Engineer: The target is a DsrE/DsrF/DsrH-like protein from Micrococcales: MSDLKIAVVILETLENNNARVYRGLKTALEFKAAGDDVIVMFDGSGVETLAKIADAGHPMNGLISALGDTIIGACEFCAKSHKVFEPIRDGGFPLLSDNGGEASVRKLVVDGYQIMNF

The starting binder is a nanobody, numbered sequentially along its chain: QVQLQESGGGLVQPGGSLRLSCAASGFTLSVYNMSWVRQAPGEGREWVSDILGFDGTTFYADSVKGRFTIARDNVKNTLYLLMDSLKSDDTAVYYCARSFYGNAKVKKPIYQHWGQGTQVTVSS

This is the structural model for those sequences.
């Protein structure tokens, strides 16, 4: 039985560093396959990544499907400022705003997650 | 592995009260949107209530608003449904679920993980 609690936070865009995004999503899948308590959150510029790869036609969309509901959401403020609020909402992903309109990373640490940023 | 275990159902008279519990294991309940959903005999599934993971905001179906309260205990990793003023129409199997929206054009939750359900029967 696994005791690991991991939060994979995707901060990077495909345009700036496709490989880093890919590594983050694959790292989350490794923890999921091992039975660990893993979640994925898209934050900062990484909200643009979610908006792009959530599309069923994107080459990385299979990673989104495999992660499923472990993708707990994206920062709402970031999604609005990066002009991707509607595609994320319409894709069915939660928009997180508990820290003054932003997603609280502190909540994840309080809940016991080790944070891995990509 | 993700597991959800409902309990607390039973037979109750109209006007009575019950507290349903949903013990979660394999995940941290407080970071997920969680739902109670019920299914009466011969009917489809009916959404009852939500609690949002990050800010704890709650939502209720009109049919239960004012009578039911969703709550969670993050230390025990347990979700609750407090049911008051029960009516015969509340008779159903009650399920807890992690909720997710997976269709961009339809804003209905998709439930990828369910408990086994607990029966609530309201009859005189």
């Amino acid at each position: 039985m696994s005791d690991l609690k991991i939060a994979v936070v995707i901060l990077e865009t495909l345009e700036n560093n496709n490989a880093r995004v890919y590594r983050g999503l694959k790292t989350a899948l490794e923890f999921k396959a091992a039975g660990d308590d893993v979640i994925v959150m898209f934050d900062g510029s990484g909200v643009e990544t979610l908006a792009k790869i959530a599309d069923a036609g994107h080459p990385m969309n299979g990673l989104i499907s495999a992660l499923g509901d472990t993708i707990i959401g994206a920062c709402e403020f970031c999604a609005k400022s990066h002009k991707v609020f509607e595609p994320i909402r319409d894709g069915g992903f939660p928009l997180l705003s508990d820290n003054g309109g932003e997603a609280s990373v502190r909540k994840l640490v309080v809940d016991g997650y080790q944070i891995m940023n990509f | 592995q993700v597991q959800l275990q409902e309990s607390g159902g039973g037979l109750v008279q109209p006007g009575g009260s019950l507290r349903l519990s949903c013990a979660a294991s394999g995940f941290t309940l407080s970071v997920y949107n969680m739902s109670w959903v019920r299914q009466a005999p011969g009917e489809g599934r009916e959404w009852v209530s939500d609690i949002l993971g990050f800010d704890g905001t709650t939502f209720y179906a009109d049919s239960v608003k004012g009578r039911f309260t969703i709550a969670r205990d993050n230390v025990k990793n347990t979700l609750y449904l407090l049911m008051d003023s029960l009516k015969s129409d509340d008779t159903a199997v009650y399920y807890c679920a992690r909720s997710f929206y997976g269709n961009a054009k339809v804003k209905k939750p998709i439930y990828q993980h369910w408990g086994q359900g607990t029966q609530v029967t309201v009859s005189s």

Where does it sit?

Analyst: CDR1 meets target K5, D37, I72, D111 and Y113. In CDR2, F54 lies against target I72, L96 and L108, while CDR3 reaches target D69 and the stretch from D90 to F93. All structures and binding changes here are computed, not measured. Each round edits the parent, the best design so far.

Engineer: Binder S30 hydrogen-bonds to target K107 and D111, and F100 rests on target D69 and F93. Does S30H+F100V improve complementarity?

Analyst: No, predicted binding worsens sharply. No reliable pose emerges, and either edit could be responsible.

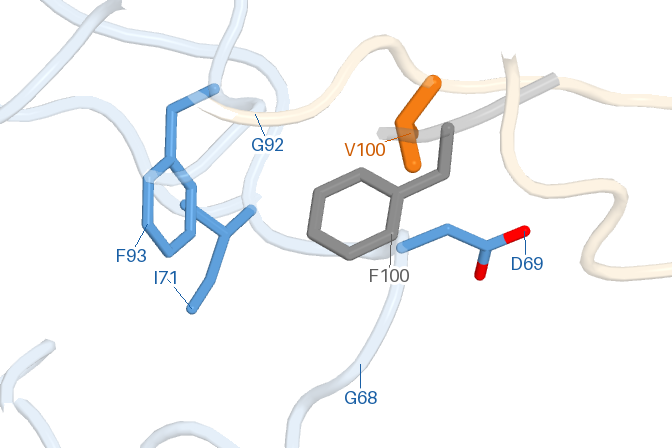
F100V overlaid on the parent's pose, with the old side chain gray, the new one orange and target residues, including D69 and F93, blue. Throughout, dashed lines are the polar contacts of just the one model drawn; only those that persist from model to model count as bonds in the text.

Engineer: Binder R98 forms a salt bridge with target D69. Will the target be bound less tightly after R98Y?

Analyst: Yes, far less tightly, as modelled. The pose is uncertain, but neutral tyrosine cannot replace the charge pair.

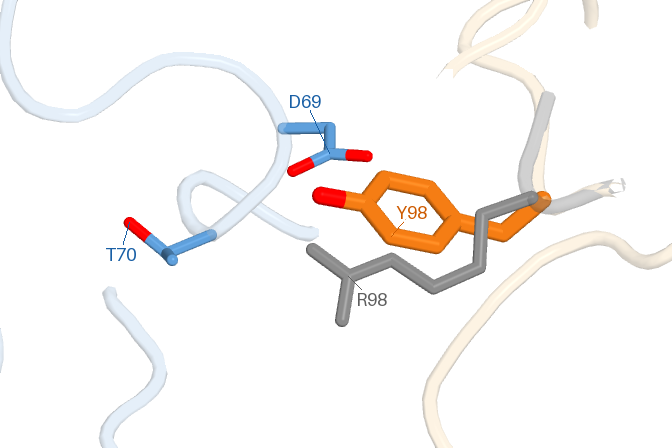
R98Y overlaid on the parent's pose, beside target D69 and T70.

Engineer: After R98T, at that same salt bridge, is binding more or less avid?

Analyst: Much less avid, the prediction says, again without a dependable pose. Large and small neutral replacements both lose, suggesting the charge matters.

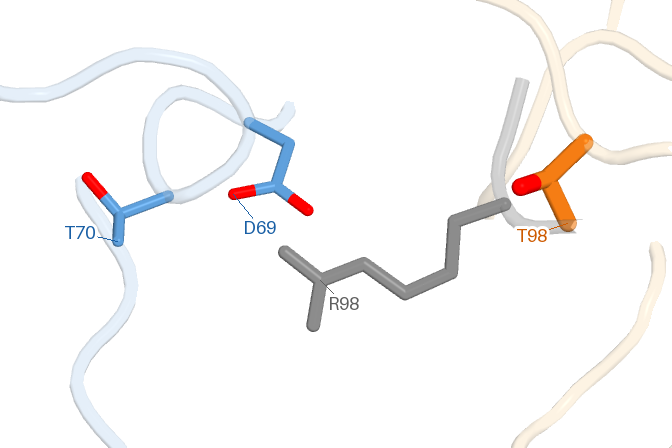
R98T beside target D69 and T70.

Engineer: The binder's own K107 grazes target D90. True or false: K107G would boost affinity.

Analyst: False; predicted affinity goes down, and the placement is uncertain. Glycine may loosen CDR3 or remove a weak attraction to that aspartate.

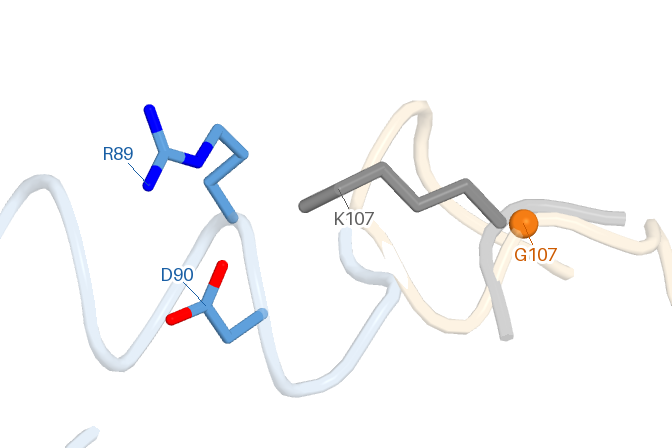
Binder K107G near target R89 and D90.

Engineer: Binder D55 skims target D98, and Y101 leans on target G92. Does D55R+Y101W improve the fit?

Analyst: No, computed binding is far worse. With no trustworthy pose, contacts cannot explain why.

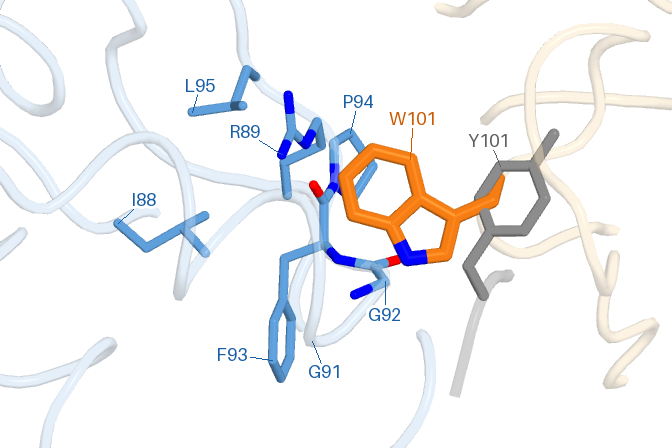
Y101W overlaid on the parent's pose, near target G92 and F93.

Engineer: Binder H113 hydrogen-bonds to target D69. Will H113F loosen binding?

Analyst: Yes, it is predicted to be far looser. The pose is unresolved, but phenylalanine cannot make that bond, which probably matters.

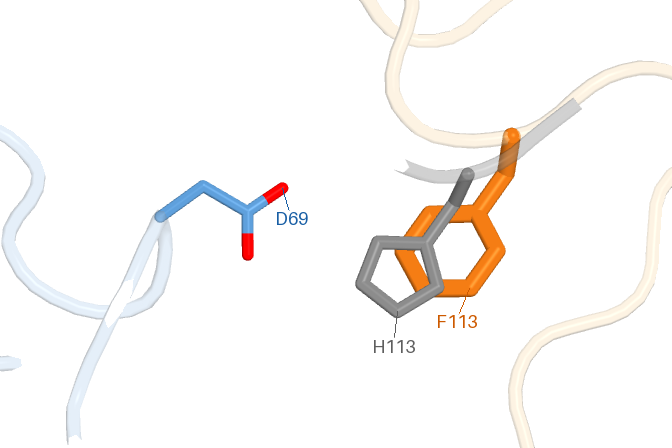
H113F beside target D69.

Engineer: Binder Y101 lies against target G92. After Y101N, is binding more or less avid?

Analyst: Apparently neither; predicted binding is about level, so the starting design remains the parent. N101 only brushes G92, while binder F54 and D55 gain contact with target M41 and D98, respectively. The ring seems dispensable.

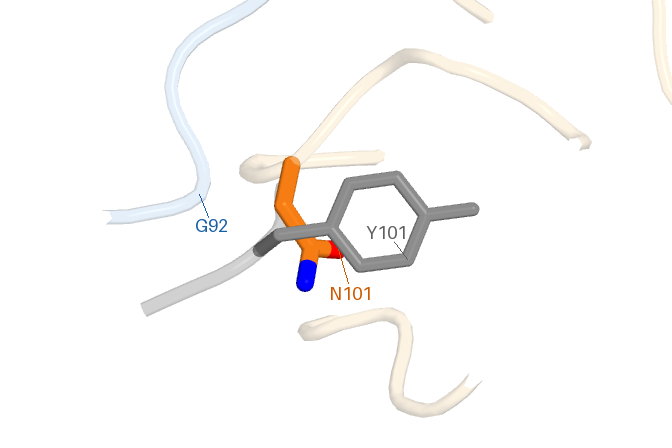
Y101N near target G92.

Engineer: Binder Y32 contacts target I39, T70 and I72, and F100 contacts target D69 and F93. True or false: Y32H+F100W would boost affinity.

Analyst: True, predicted affinity rises greatly, and this becomes the parent. H32 keeps only I72, W100 has no consistent partner, and binder Q112 gains target G68. These contacts do not explain the gain, and neither edit can take sole credit.

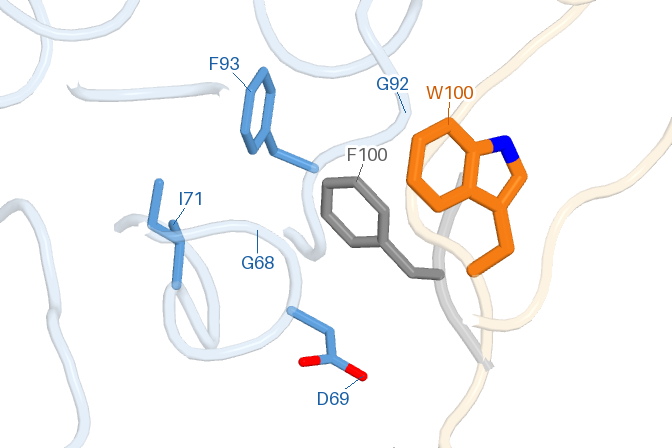
F100W near target G68, D69 and F93.

Engineer: Binder H32 now rests on target I72. Does H32R improve complementarity?

Analyst: No, modelled binding worsens, although R32 keeps I72 and hydrogen-bonds to the target's D69 backbone. Confining a long, charged side chain there may cost more than the bond returns.

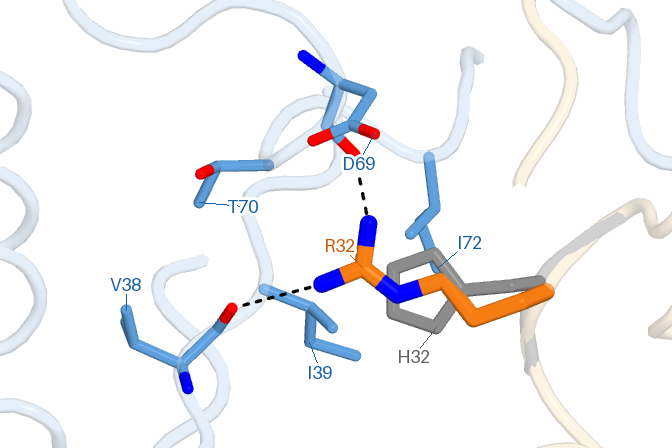
H32R near target D69 and I72.

Engineer: Binder T28 hydrogen-bonds to target K5, D37 and Y113, and R98 pairs with target D69. Will the target be held less tightly after T28V+R98N?

Analyst: Yes, far less tightly in the prediction. V28 touches target D111 and Y113 without those bonds, N98 reduces the salt bridge to a hydrogen bond, and binder H32 loses target I72. Both edits plausibly contribute.

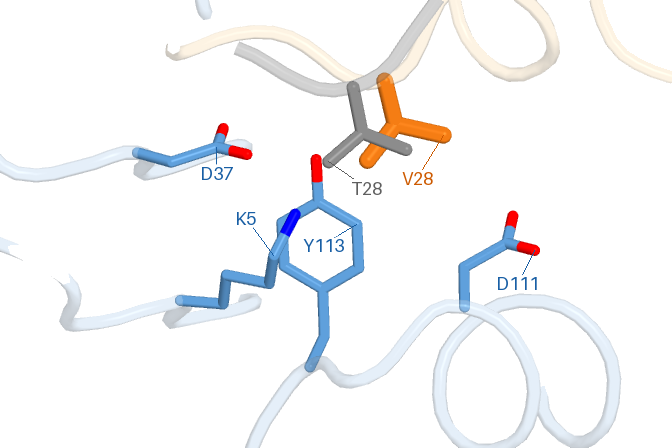
T28V among target K5, D37, D111 and Y113.

Engineer: Binder H32 touches target I72. Y101 now lies against target G92 and F93, with a backbone bond to G92. After H32R+Y101R, is binding more or less avid?

Analyst: Neither, it seems; computed binding is about unchanged, and the parent stays. Both arginines keep the packing, with R32 bonding to the target backbone at D69 and R101 at G91. Since H32R alone hurts, Y101R may be compensating.

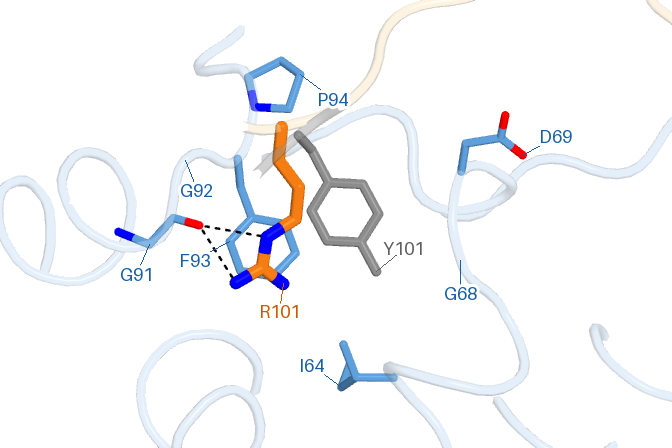
Y101R near target G91, G92 and F93.

Engineer: Starting from those same contacts, true or false: H32L+Y101V would boost affinity.

Analyst: False; expected affinity falls steeply. L32 keeps target I72, while V101 touches target G92 but loses F93 and the backbone bond. Those losses may contribute, though the leucine could also be responsible.

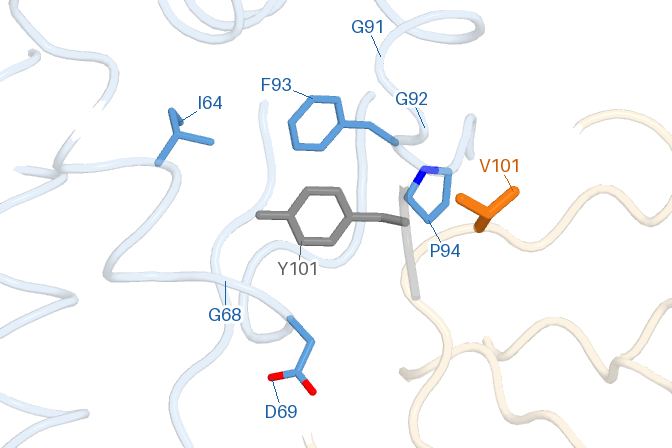
Y101V near target G92 and F93.

Engineer: Does Y101T alone, replacing the tyrosine against target G92 and F93, improve the fit?

Analyst: No, predicted binding is essentially unchanged, and the parent stays. T101 hardly reaches G92, again suggesting that tyrosine's contacts add little.

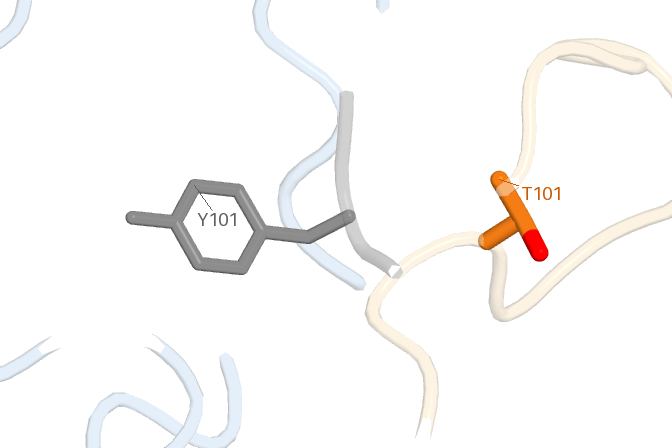
Y101T with the parent overlaid on the new pose, and no target residue close enough to draw.

Engineer: Will Y101R alone, at that same contact, leave the target less tightly bound?

Analyst: No, more tightly, as modelled, making this the parent. R101 keeps target G92 and F93 and bonds to the G91 backbone. Binder G102 gains a backbone bond with target G92, and W100 reaches target I64. Arginine's long hydrogen-bond donor probably suits a carbonyl at this helix end and helps seat the loop.

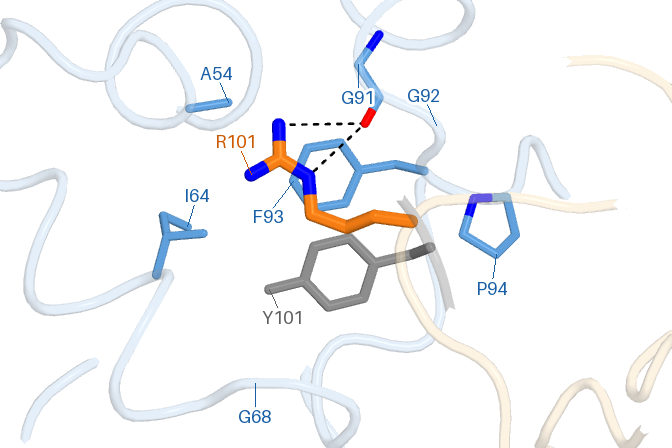
Y101R with target I64, G91, G92 and F93.

Engineer: Binder V31 touches target Y113, and F54 covers target M41, I72, L96, D98, K107 and L108. After V31Y+F54W, is binding more or less avid?

Analyst: Much less avid, by the prediction. Y31 adds packing and bonds to target K107 and D111, but W54 loses M41. Binder T28 also loses its bonds to target D37, and S30 its bond to target K107. The added bulk may displace CDR1.

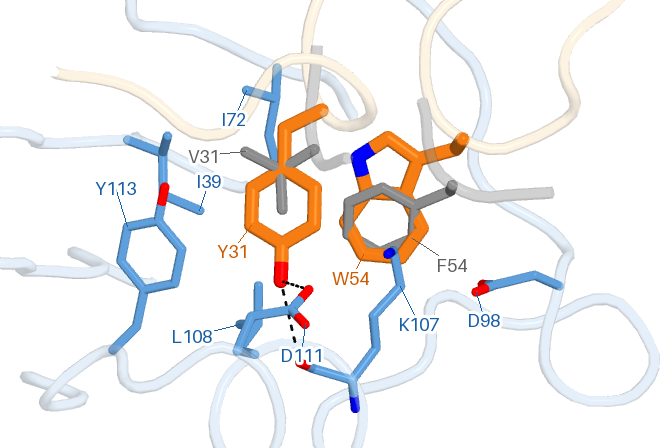
V31Y and F54W among target I72, K107, L108, D111 and Y113.

Engineer: Binder S99 just brushes target D69. True or false: S99G would boost affinity.

Analyst: False; computed affinity drops. G99 still brushes D69 and CDR1 gains contacts, but W100 loses target I64, and R101 loses target G91 and G92. Serine may support the shape of CDR3.

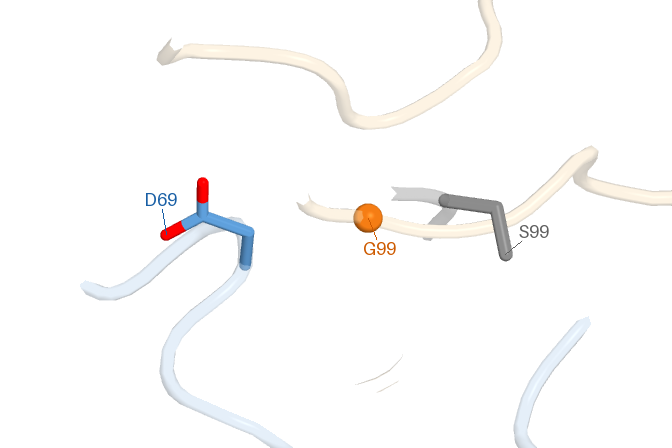
S99G near target D69.

Engineer: Binder D55 sits at the edge of target S97 and D98. Does D55G improve complementarity?

Analyst: Yes, predicted binding improves, and this becomes the parent. G55 only grazes D98, and binder V31 gains target D111. Removing an acid near another acid probably eases repulsion, though glycine may also relax the turn.

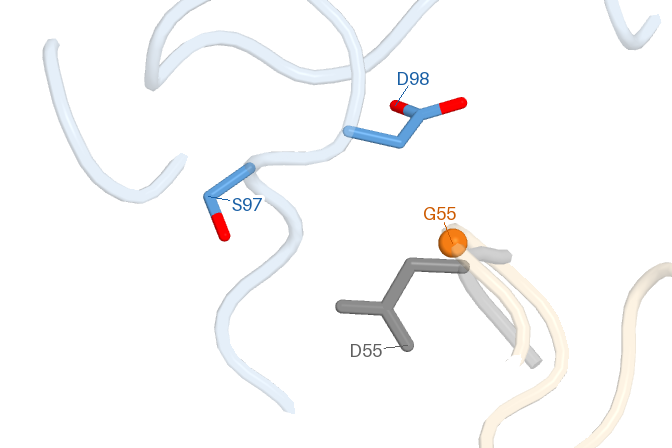
D55G near target S97 and D98.

Engineer: Binder F27 lightly touches target D37, and G102 shares a backbone bond with target G92. Will binding be less tight after F27L+G102A?

Analyst: Yes, far less tight in the model. L27 has no lasting contact, and A102 loses the backbone bond. Binder H32, W100 and R101 lose their links to target I72, I64 and G91, respectively. Either edit might distort its loop.

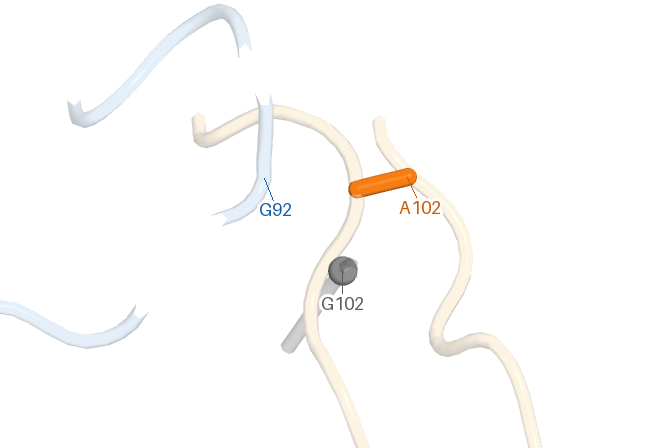
G102A near target G92.

Engineer: Which design comes out best?

Analyst: The one carrying Y32H+D55G+F100W+Y101R. It has a confidently modelled interface and is predicted to bind far better than the start: QVQLQESGGGLVQPGGSLRLSCAASGFTLSVHNMSWVRQAPGEGREWVSDILGFGGTTFYADSVKGRFTIARDNVKNTLYLLMDSLKSDDTAVYYCARSWRGNAKVKKPIYQHWGQGTQVTVSS

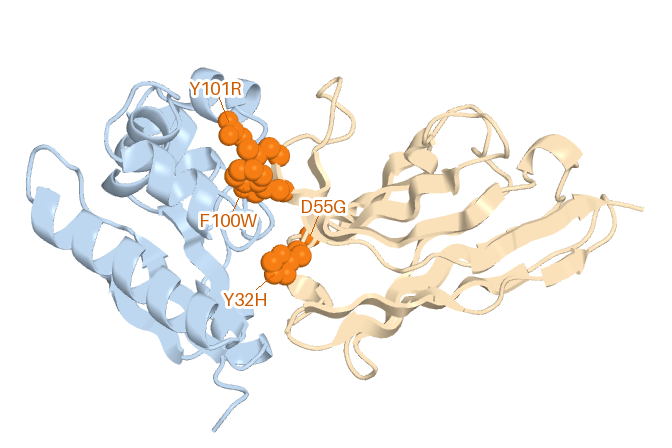
The final complex, with the target pale blue, the binder pale orange and side chains that differ from the start as orange spheres.

Engineer: What does this target want from a binder?

Analyst: The predictions favor polar anchors around a hydrophobic patch. Target D69 takes a positive charge from binder R98 and hydrogen bonds from Q112 and H113. Small hydroxyl residues at binder 28 and 30 serve target K5, D37, D111 and Y113, while binder F54 covers the patch around target I72.

Binder H32 and W100 are favored as a pair, with W100 ending up against target I64, G68 and D69. Arginine does best among the residues tried at binder 101, reaching the target's G91 backbone, and glycine beats aspartate at 55.

In the binder, the predictions argue against neutral residues at 98, phenylalanine at 113, arginine at 32 and glycine at 99 or 107. They also disfavor enlarging 31 and 54 together, where new contacts come at the expense of established hydrogen bonds.